Reading an Antibody Interface on an Acyl Carrier Protein

The target is an acyl carrier protein from an unclassified Streptomyces, one of the small helical proteins that hold acyl chains during their synthesis. The binder is an antibody Fv, with a heavy chain (HC) and a light chain (LC). Structures and outcomes alike are computed: they come from a model's judgment of each interface, and nothing here was measured. Residues are numbered sequentially along each chain as shown, not by an antibody scheme.

Target sequence: MTMIANIDDLRAQIAGALEVEPEEVADEAHFTEELDFDSLMLLEVATRVEKKYGIPVDDVLVSGAQSLAELHAFVVSKTADESAA

Starting design, HC then LC: VH: EVQLVESGGGVVQPGRSLRLSCAASGFTGKPGIMHWVRQAPGKGLEWVAVIKYNGSRKYYADSVKGRFTISRDNSKSTLYLQMNNLRAEDTAVYYCAREGYDPGSRTNIPRVGMAYWGQGTLVTVSS VL: QSVLTQPPSVSAAPGQKVTISCSGSSSNGGYFLVSWYQQLPGTAPKLLIYDNNKRPSGIPDRFSGSKSGTSATLGITGLQTGDEADYYCGTYPSSDGAWVFGGGTKLTVL

The two are predicted to dock like this:
Amino acid sequence: MTMIANIDDLRAQIAGALEVEPEEVADEAHFTEELDFDSLMLLEVATRVEKKYGIPVDDVLVSGAQSLAELHAFVVSKTADESAA
Amino acid sequence: EVQLVESGGGVVQPGRSLRLSCAASGFTGKPGIMHWVRQAPGKGLEWVAVIKYNGSRKYYADSVKGRFTISRDNSKSTLYLQMNNLRAEDTAVYYCAREGYDPGSRTNIPRVGMAYWGQGTLVTVSS
Amino acid sequence: QSVLTQPPSVSAAPGQKVTISCSGSSSNGGYFLVSWYQQLPGTAPKLLIYDNNKRPSGIPDRFSGSKSGTSATLGITGLQTGDEADYYCGTYPSSDGAWVFGGGTKLTVL
């Protein structure tokens, strides 16, 4: 099964962790400087990404993504690699 | 210079209440995740509670759930622990601790680790 | 509540190396990022390692951390008598916000 991550699906996961509406999560908003991320929110987002896309939490945490756009690029990269196998 | 200072410890009888405070100073940027951690005499560290920077999420160890309440007042840079229905097994040094950021970086990544600790305040519950 | 298991004690001579293990015993398996703490006698704990293997400023590089699966290790080389202390690992075992410490390891430098 080929899974191509939709940026709006990721927006919903991030918004859920932040307890905000998806419209409040701009693509380029910095997680820590603009969205007030802390370690618990980062862990929650990574857990939701693992459940949705099968990417291990540790891989998400070490990706270094600082925005929805960067996280989306990372997820697409990881899921595209698995599809190409 | 960053500093955490606990206060409010003392000797109390079982069933009574105490409120601990932790004054934070010298931290720049946004408020951080704060914890209470206790250590009974001669024993190891026991996590008690955590509160998210805005107070919206609070989590407790099973041993204190329903009796202790963590709270914070960010306008006073102060963390609190309300301890009700105290028991002898609650006797411990109580530390406040704050998770670390790198507040000087525009690309701060949240860090998992209690980087700042107070000196502790002793609570003795004895009949 | 999740459990982190540490050996109760370890010892070695000055100048030698020790390792201290920290392993999960919970079936939930999720020990995401591990941190390590040193507690010298009569003092508050001090962060030695965060995010599995990173050192805060001021911690000498003879302290190191690693993690493999659900097992984490603190390494201390060039042991000094001043390293005699209790050492704790800690983590969030899941995203629900409950923290856990290991039971602690007493290091004796002989």
């Amino acid at each position: 099964m080929t899974m191509i991550a939709n940026i709006d699906d990721l927006r919903a996961q991030i918004a859920g962790a932040l307890e905000v509406e998806p419209e409040e999560v701009a693509d380029e908003a910095h997680f820590t400087e603009e969205l007030d991320f802390d370690s618990l929110m980062l862990l929650e987002v990574a857990t939701r990404v693992e459940k949705k896309y099968g990417i291990p939490v540790d891989d998400v945490l070490v990706s270094g993504a600082q925005s929805l756009a960067e996280l989306h690029a990372f997820v697409v990269s990881k899921t595209a690699d698995e599809s190409a196998a | 210079e960053v500093q955490l200072v606990e206060s409010g410890g003392g000797v109390v009888q079982p069933g009574r209440s105490l409120r601990l405070s932790c004054a934070a100073s010298g931290f720049t940027g946004k408020p951080g995740i704060m914890h209470w951690v206790r250590q009974a005499p001669g024993k190891g560290l026991e996590w008690v509670a955590v509160i998210k920077y805005n107070g919206s999420r609070k989590y407790y160890a099973d041993s204190v759930k329903g009796r202790f309440t963590i709270s914070r007042d960010n306008s006073k840079s102060t963390l609190y622990l309300q301890m009700n229905n105290l028991r002898a097994e609650d006797t411990a040094v109580y530390y406040c601790a704050r998770e670390g950021y790198d507040p000087g970086s525009r690309t701060n990544i949240p860090r998992v680790g209690m980087a700042y600790w107070g000196q502790g305040t002793l609570v003795t519950v004895s009949s | 509540q999740s459990v982190l298991t540490q050996p109760p004690s370890v010892s070695a001579a000055p100048g030698q190396k020790v390792t201290i293990s920290c392993s999960g015993s919970s079936s939930n398996g999720g020990y995401f990022l591990v941190s390590w703490y040193q507690q010298l006698p009569g003092t508050a704990p001090k962060l030695l390692i965060y995010d599995n293997n990173k050192r805060p400023s001021g911690i000498p590089d003879r302290f190191s951390g690693s993690k493999s699966g659900t097992s984490a290790t603190l390494g201390i080389t060039g042991l000094q008598t001043g390293d005699e202390a209790d050492y704790y690992c800690g983590t969030y075992p899941s995203s629900d916000g409950a923290w856990v410490f290991g039971g602690g390891t007493k290091l004796t430098v002989l």

The starting design sat across a patch of the target that mixes acidic and apolar residues. On the acidic side, HC K30 formed a salt bridge with target D36, and HC R57 formed salt bridges with E19 and E44 while its side chain hydrogen-bonded to the backbone of A17. HC K52 and Y53 lay against M41, with K52 also touching D38. In the third heavy loop, P110 rested on T32, F37 and D38, N108 met T32, and E99 hydrogen-bonded to S39. The light chain covered the apolar side: Y92 lay on L40 and L43, F32 on L43 and V57, and L33 on L61. LC K67, in the framework, paired with D58.

The first round made one substitution, Y to R at position 92 of the LC. It was predicted to be harmful. Y92 sits in the third light loop, where its ring had covered target L40 and L43. With R there, the model no longer placed the complex with confidence, so no new contacts can be read. A likely reason is that a charged chain is a poor replacement for an aromatic ring over two leucines. The working design stayed as it was.

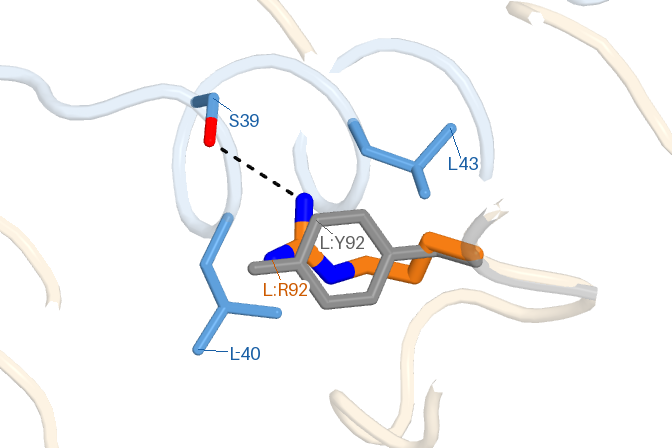
LC Y92R, with the old side chain in gray, the new one in orange and target residues S39, L40 and L43 in blue. The close-ups each come from a single predicted structure, whose polar contacts are dashed; the text counts only contacts that most of the models share.

The next round changed three neighbors in the third heavy loop: R to H at position 106, T to V at position 107 and P to M at position 110. The predicted effect was neutral. R106 had no steady contact before or after, and residue 107 only brushed target Q66 in both designs. P110 gave up T32, F37 and D38, while M110 settled on L42; HC K30 also lost its packing on D36. One apolar contact may have stood in for others. The substitutions were not carried forward.

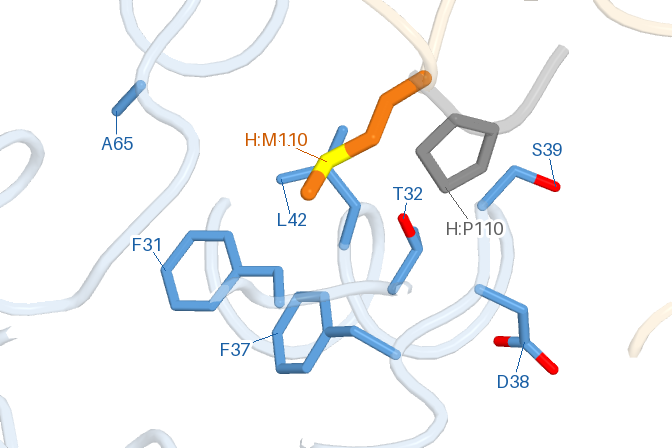
HC P110M, with target residues F31, T32, F37, D38, S39, L42 and A65.

Next came K to R at position 30 of the HC, in the first heavy loop. It was expected to be harmless, neither helping nor hurting to any clear degree. K30 had paired with target D36, and R30 kept both that salt bridge and the packing. It added a side-chain hydrogen bond to the backbone of T32, while HC P110 lost its contact with F37. Both residues are positively charged, which probably explains why the swap was tolerated. The working design was kept.

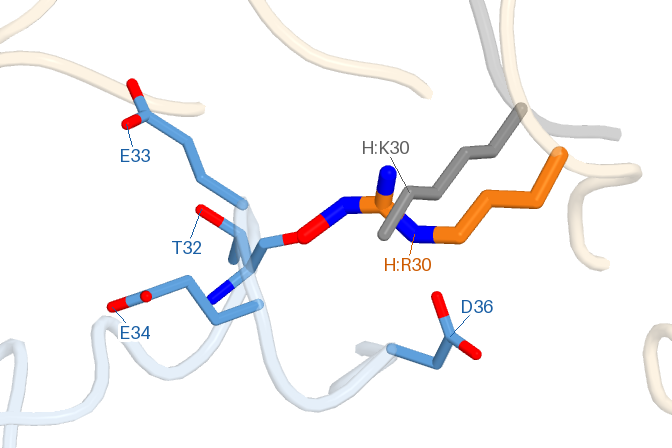
HC K30R, with target residues T32, E33, E34 and D36.

The round after that put V in place of F at position 32 of the LC, in the first light loop. This was expected to hurt. F32 had rested on target L43 and V57, and with V32 the model lost its confident placement. V is still apolar but much smaller and has no ring, so it probably covered less of that surface. F32 stayed.

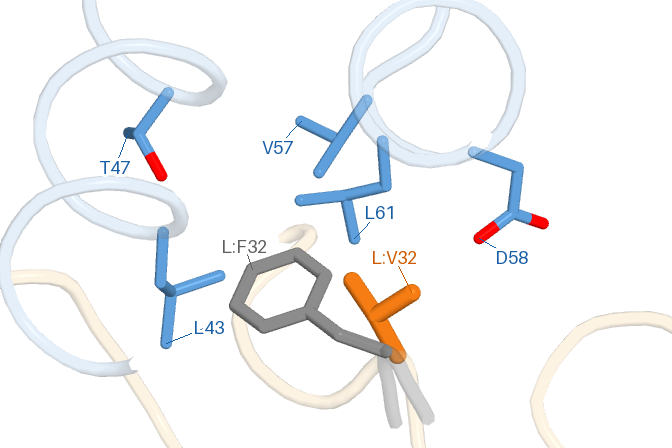
LC F32V, with target residues L43, T47, V57, D58 and L61.

Two substitutions followed together: Y to H at position 53 of the HC and L to K at position 33 of the LC. The predicted effect was negative. Y53 had lain on target M41, and L33 on L61; neither new residue could be placed reliably. Putting a charged K against a leucine is a plausible cause, but the pair was not separated, so H53 cannot be judged from this round. Neither change was kept.

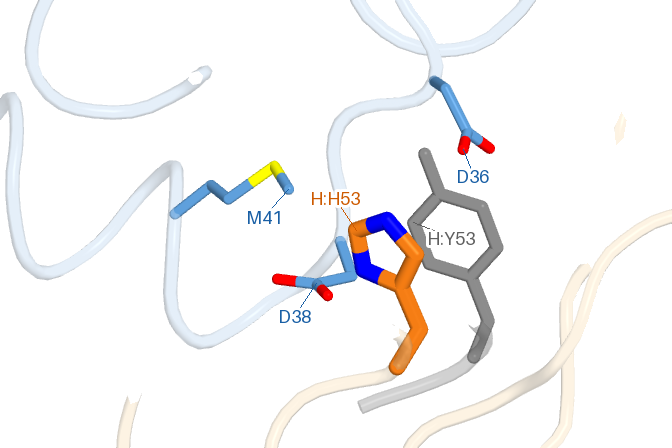
HC Y53H, with target residues D36, D38 and M41.

The next variant combined K to T at position 30 and T to S at position 107, both in the HC, with Y to N at position 92 of the LC. It was predicted to be harmful. The starting contacts at stake were the K30 salt bridge with target D36, the light touch of T107 on Q66, and the cover Y92 gave L40 and L43. None could be traced in the variant, whose pose was uncertain. T30 has no charge to offer D36 and N92 has no ring, so either loss could have contributed. The working design did not change.

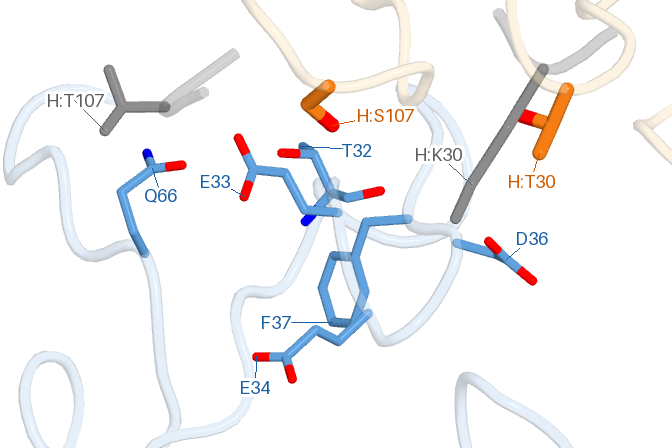
HC K30T and T107S, laid onto the earlier design's pose, with target residues T32, E33, E34, D36, F37 and Q66.

Position 92 of the LC was then changed alone, from Y to S. This too was expected to hurt. The ring over target L40 and L43 was replaced by a small polar side chain, and the model could not settle on a placement. As with R92, the missing aromatic surface is the likeliest reason. Y92 remained.

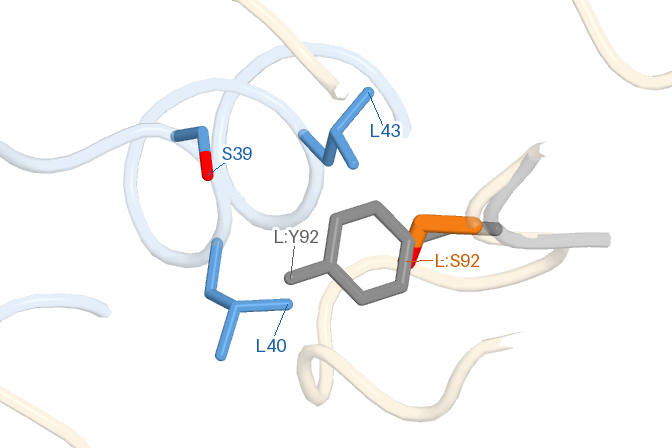
LC Y92S, laid onto the earlier design's pose, with target residues S39, L40 and L43.

Another round paired two LC substitutions, F to L at position 32 and Y to N at position 92. The prediction was again unfavorable. Together the two original rings had covered target L40, L43 and V57, and the variant gave no dependable contacts in their place. L32 is apolar and N92 is polar, but both lack a ring, which may be what mattered; their shares cannot be told apart. Both original residues were retained.

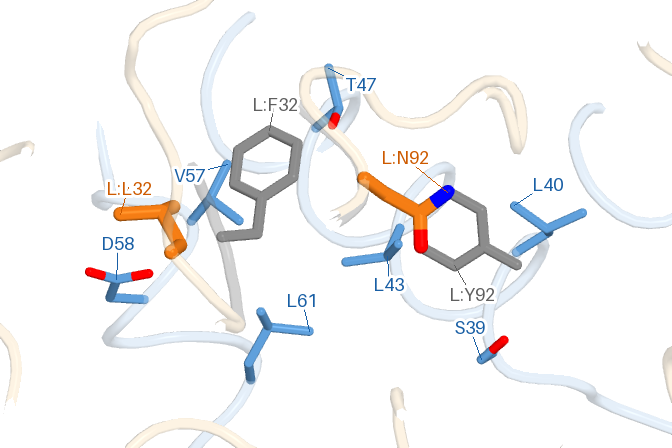
LC F32L and Y92N, laid onto the earlier design's pose, with target residues S39, L40, L43, T47, V57, D58 and L61.

R to G at position 111 of the HC came next, late in the third heavy loop. It was predicted to make little difference. R111 had only grazed target S39, and G111 made no steady contact at all. Its neighbor P110 also lost F37 and D38. Because R111 contributed so little, removing its side chain probably cost little. The change was not adopted.

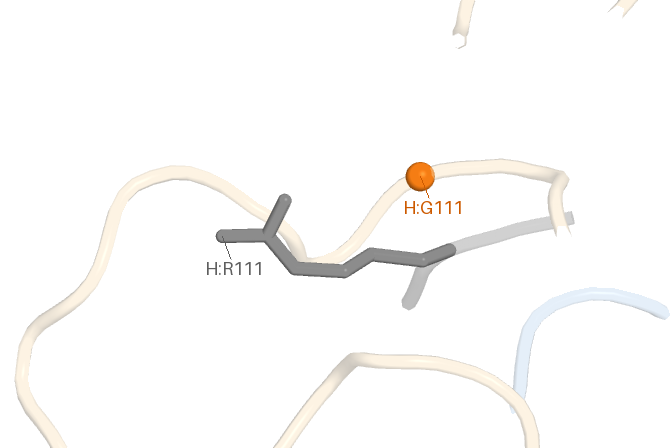
HC R111G; no target residue is close enough to be drawn.

Two HC positions then changed together: K to Y at position 52, in the second heavy loop, and T to R at position 107. The predicted effect was negative. K52 had rested on target D38 and M41, and T107 had brushed Q66; the variant's pose was too uncertain to show what replaced them. Y52 gives up a positive charge near D38, which may have hurt, though R107 could equally be involved. The working design stood.

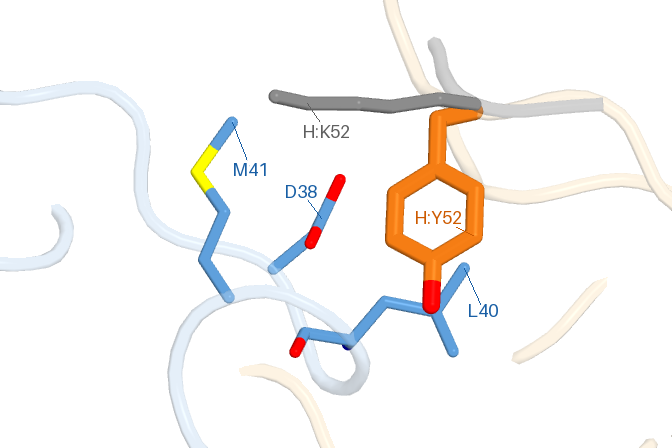
HC K52Y, laid onto the earlier design's pose, with target residues D38, L40 and M41.

The same two positions changed again, now K to S at position 52 and T to Y at position 107. This was expected to help, and the variant became the working design. S52 touched target D38 and L40 only lightly, whereas Y107 lay on H30 and Q66. Nearby, HC I33 reached S39, and Y53 gained packing on D38 and a hydrogen bond to it from its own backbone. There were costs: K30 lost its packing on D36, R57 its salt bridge with E19, and P110 its contact with F37. The broad ring of Y107 probably helped, but the two substitutions were never separated.

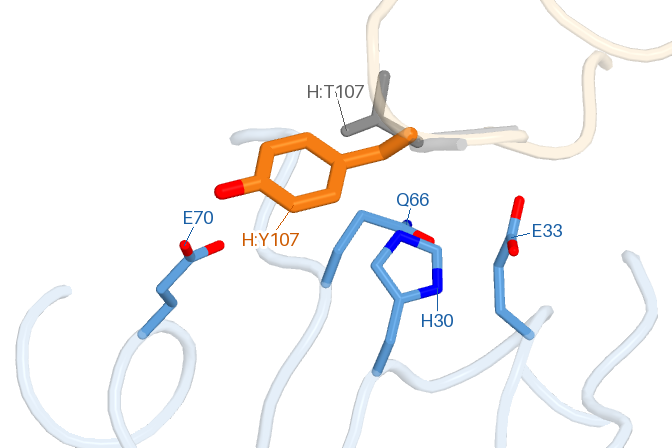
HC T107Y, with target residues H30, E33, Q66 and E70.

From this new base, G was changed to V at position 97 of the LC, in the third light loop. The prediction was positive, and V97 was carried forward. The residue's own contacts do not explain it: G97 had only grazed target L40, and V97 touched nothing steadily. Instead, the whole pose shifted. The side chains of HC N54 and S56 now hydrogen-bonded to the backbones of L18 and A17, and S56 also met E19. In exchange, R57 lost its bond to A17, E99 its bond to S39, and Y107 its contact with Q66.

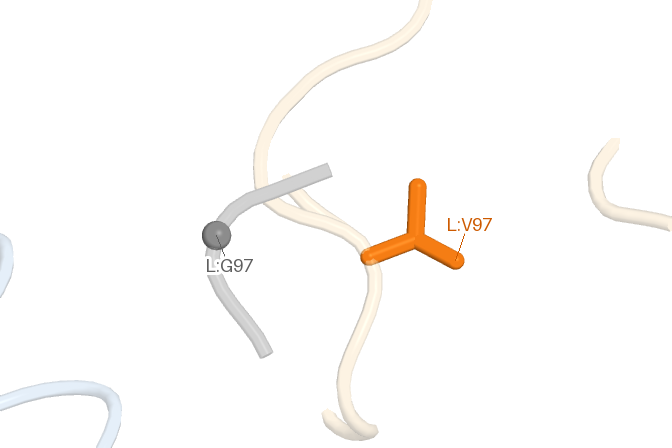
LC G97V, with the old binder laid onto the new pose; no target residue is close enough to be drawn.

Three substitutions came next: Y to H at position 53 of the HC, with F to V at position 32 and A to P at position 98 of the LC. Together they were predicted to be helpful, and all three joined the working design. H53 kept Y53's contacts with target D36 and D38, and added M41 and a side-chain hydrogen bond to D38. In the shifted pose, F32 had been lying on D58 and V62; V32 kept D58 and gained a backbone hydrogen bond to it. P98 grazed L40 and L43. Nearby, LC S95 gained L43, E44 and a hydrogen bond to T47, while HC N54 lost its bond to L18. The polar fit of H53 beside D38 may have helped, but no single change can be credited.

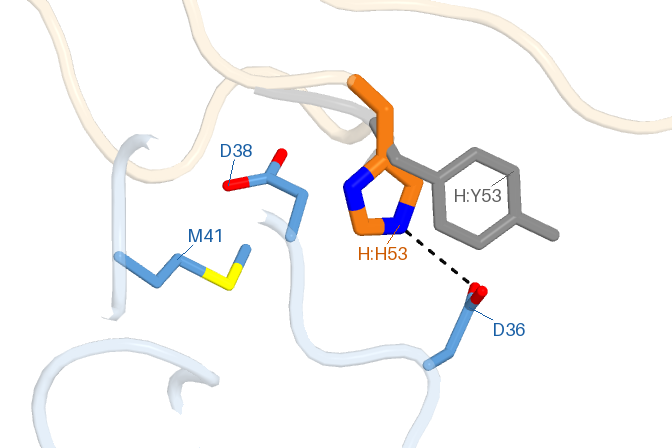
HC Y53H, with target residues D36, D38 and M41.

The following variant carried three HC substitutions: I to K at position 33, S to F at position 52 and I to V at position 109. It was predicted to be strongly harmful. I33 had packed on target D38, S39 and L40, and I109 on T32, F37, D38, S39 and L42, while S52 made only light contacts. The model could not place the variant reliably. A charged K33 in place of an apolar residue over L40 is a reasonable suspect, but the bulk of F52 is another. None of the three was kept.

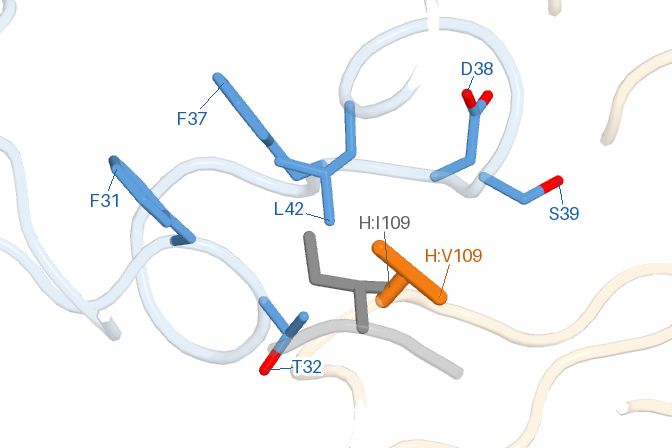
HC I109V, with target residues F31, T32, F37, D38, S39 and L42.

A single LC substitution followed, P to Y at position 98. It was expected to hurt badly. On its own contacts it looked like a gain, since Y98 packed firmly on target L40 and L43, which P98 had only grazed. But its neighbor S95 lost its packing on L43 and E44 and its backbone hydrogen bond to T47. The larger side chain may have disturbed that stretch of the loop. P98 stayed.

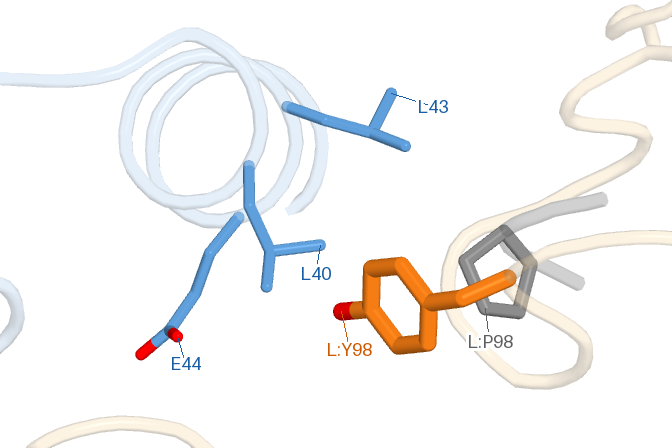
LC P98Y, with target residues L40, L43 and E44.

Then G became N at position 29 and D became R at position 96, both in the LC. The predicted effect was negative. D96 had formed a salt bridge with target K51, and R96 made no steady contact. N29 lost the faint touch G29 had on D58, and S95 again lost L43, E44 and its backbone bond to T47. R96 carries the same charge as K51, so repulsion is a likely factor, though N29 was not tested apart. The working design was unchanged.

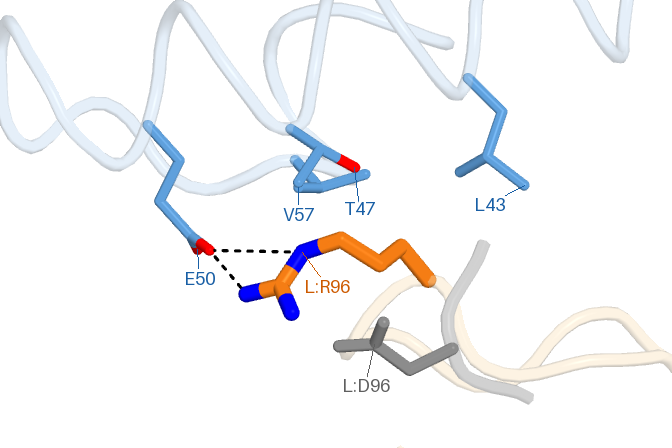
LC D96R, with the old binder laid onto the new pose and target residues L43, T47, E50 and V57.

The best design overall was therefore the one from the round that brought in H53, V32 and P98, on top of S52, Y107 and V97. Its predicted advantage over the start was large, though the model was only moderately confident of its interface.

Best design, HC then LC: VH: EVQLVESGGGVVQPGRSLRLSCAASGFTGKPGIMHWVRQAPGKGLEWVAVISHNGSRKYYADSVKGRFTISRDNSKSTLYLQMNNLRAEDTAVYYCAREGYDPGSRYNIPRVGMAYWGQGTLVTVSS VL: QSVLTQPPSVSAAPGQKVTISCSGSSSNGGYVLVSWYQQLPGTAPKLLIYDNNKRPSGIPDRFSGSKSGTSATLGITGLQTGDEADYYCGTYPSSDVPWVFGGGTKLTVL

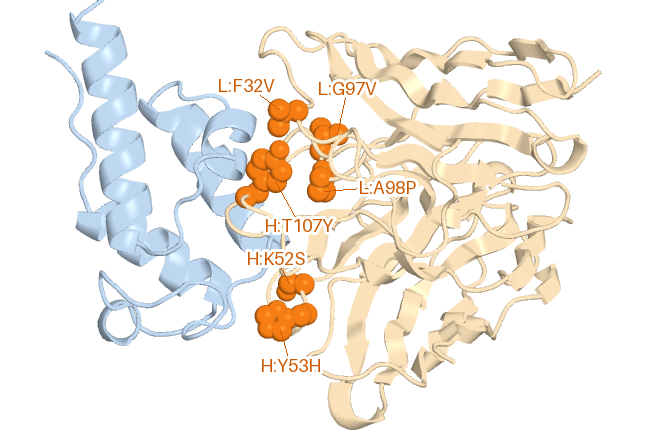
The whole final complex, with the target in pale blue, the binder in pale orange and the side chains that differ from the start as orange spheres.

What the predictions favor on this target is a binder that matches charge at the edges and covers the leucines between them. In the HC, position 30 suits a positive residue facing D36: K and R both served, while T appeared only in a failed combination. R57, never varied, holds E19 and E44. Apolar I33 and I109 cover the ground from T32 to L42, and the one variant that altered them failed badly, alongside a third change. H53 suits D38 in the final pose, although it also appeared in an earlier losing pair. S52 and Y107 worked together, but their separate worth is unknown. Positions 106, 110 and 111 looked tolerant in the starting design.

In the LC, the clearest need is an aromatic residue at position 92, over L43: R and S each failed there alone. Position 32 depends on context, since V hurt the starting design yet belonged to a winning set after the pose had shifted. V97 helped by itself, and P98 is much preferred to Y, which seems to cost S95 its hold on L43, E44 and T47. An acid at position 96 suits K51. The things to avoid are losing the ring at 92, adding bulk at 98 and, with less certainty, placing positive charge against K51 or the apolar patches. A new contact is worth having only if its neighbors keep theirs.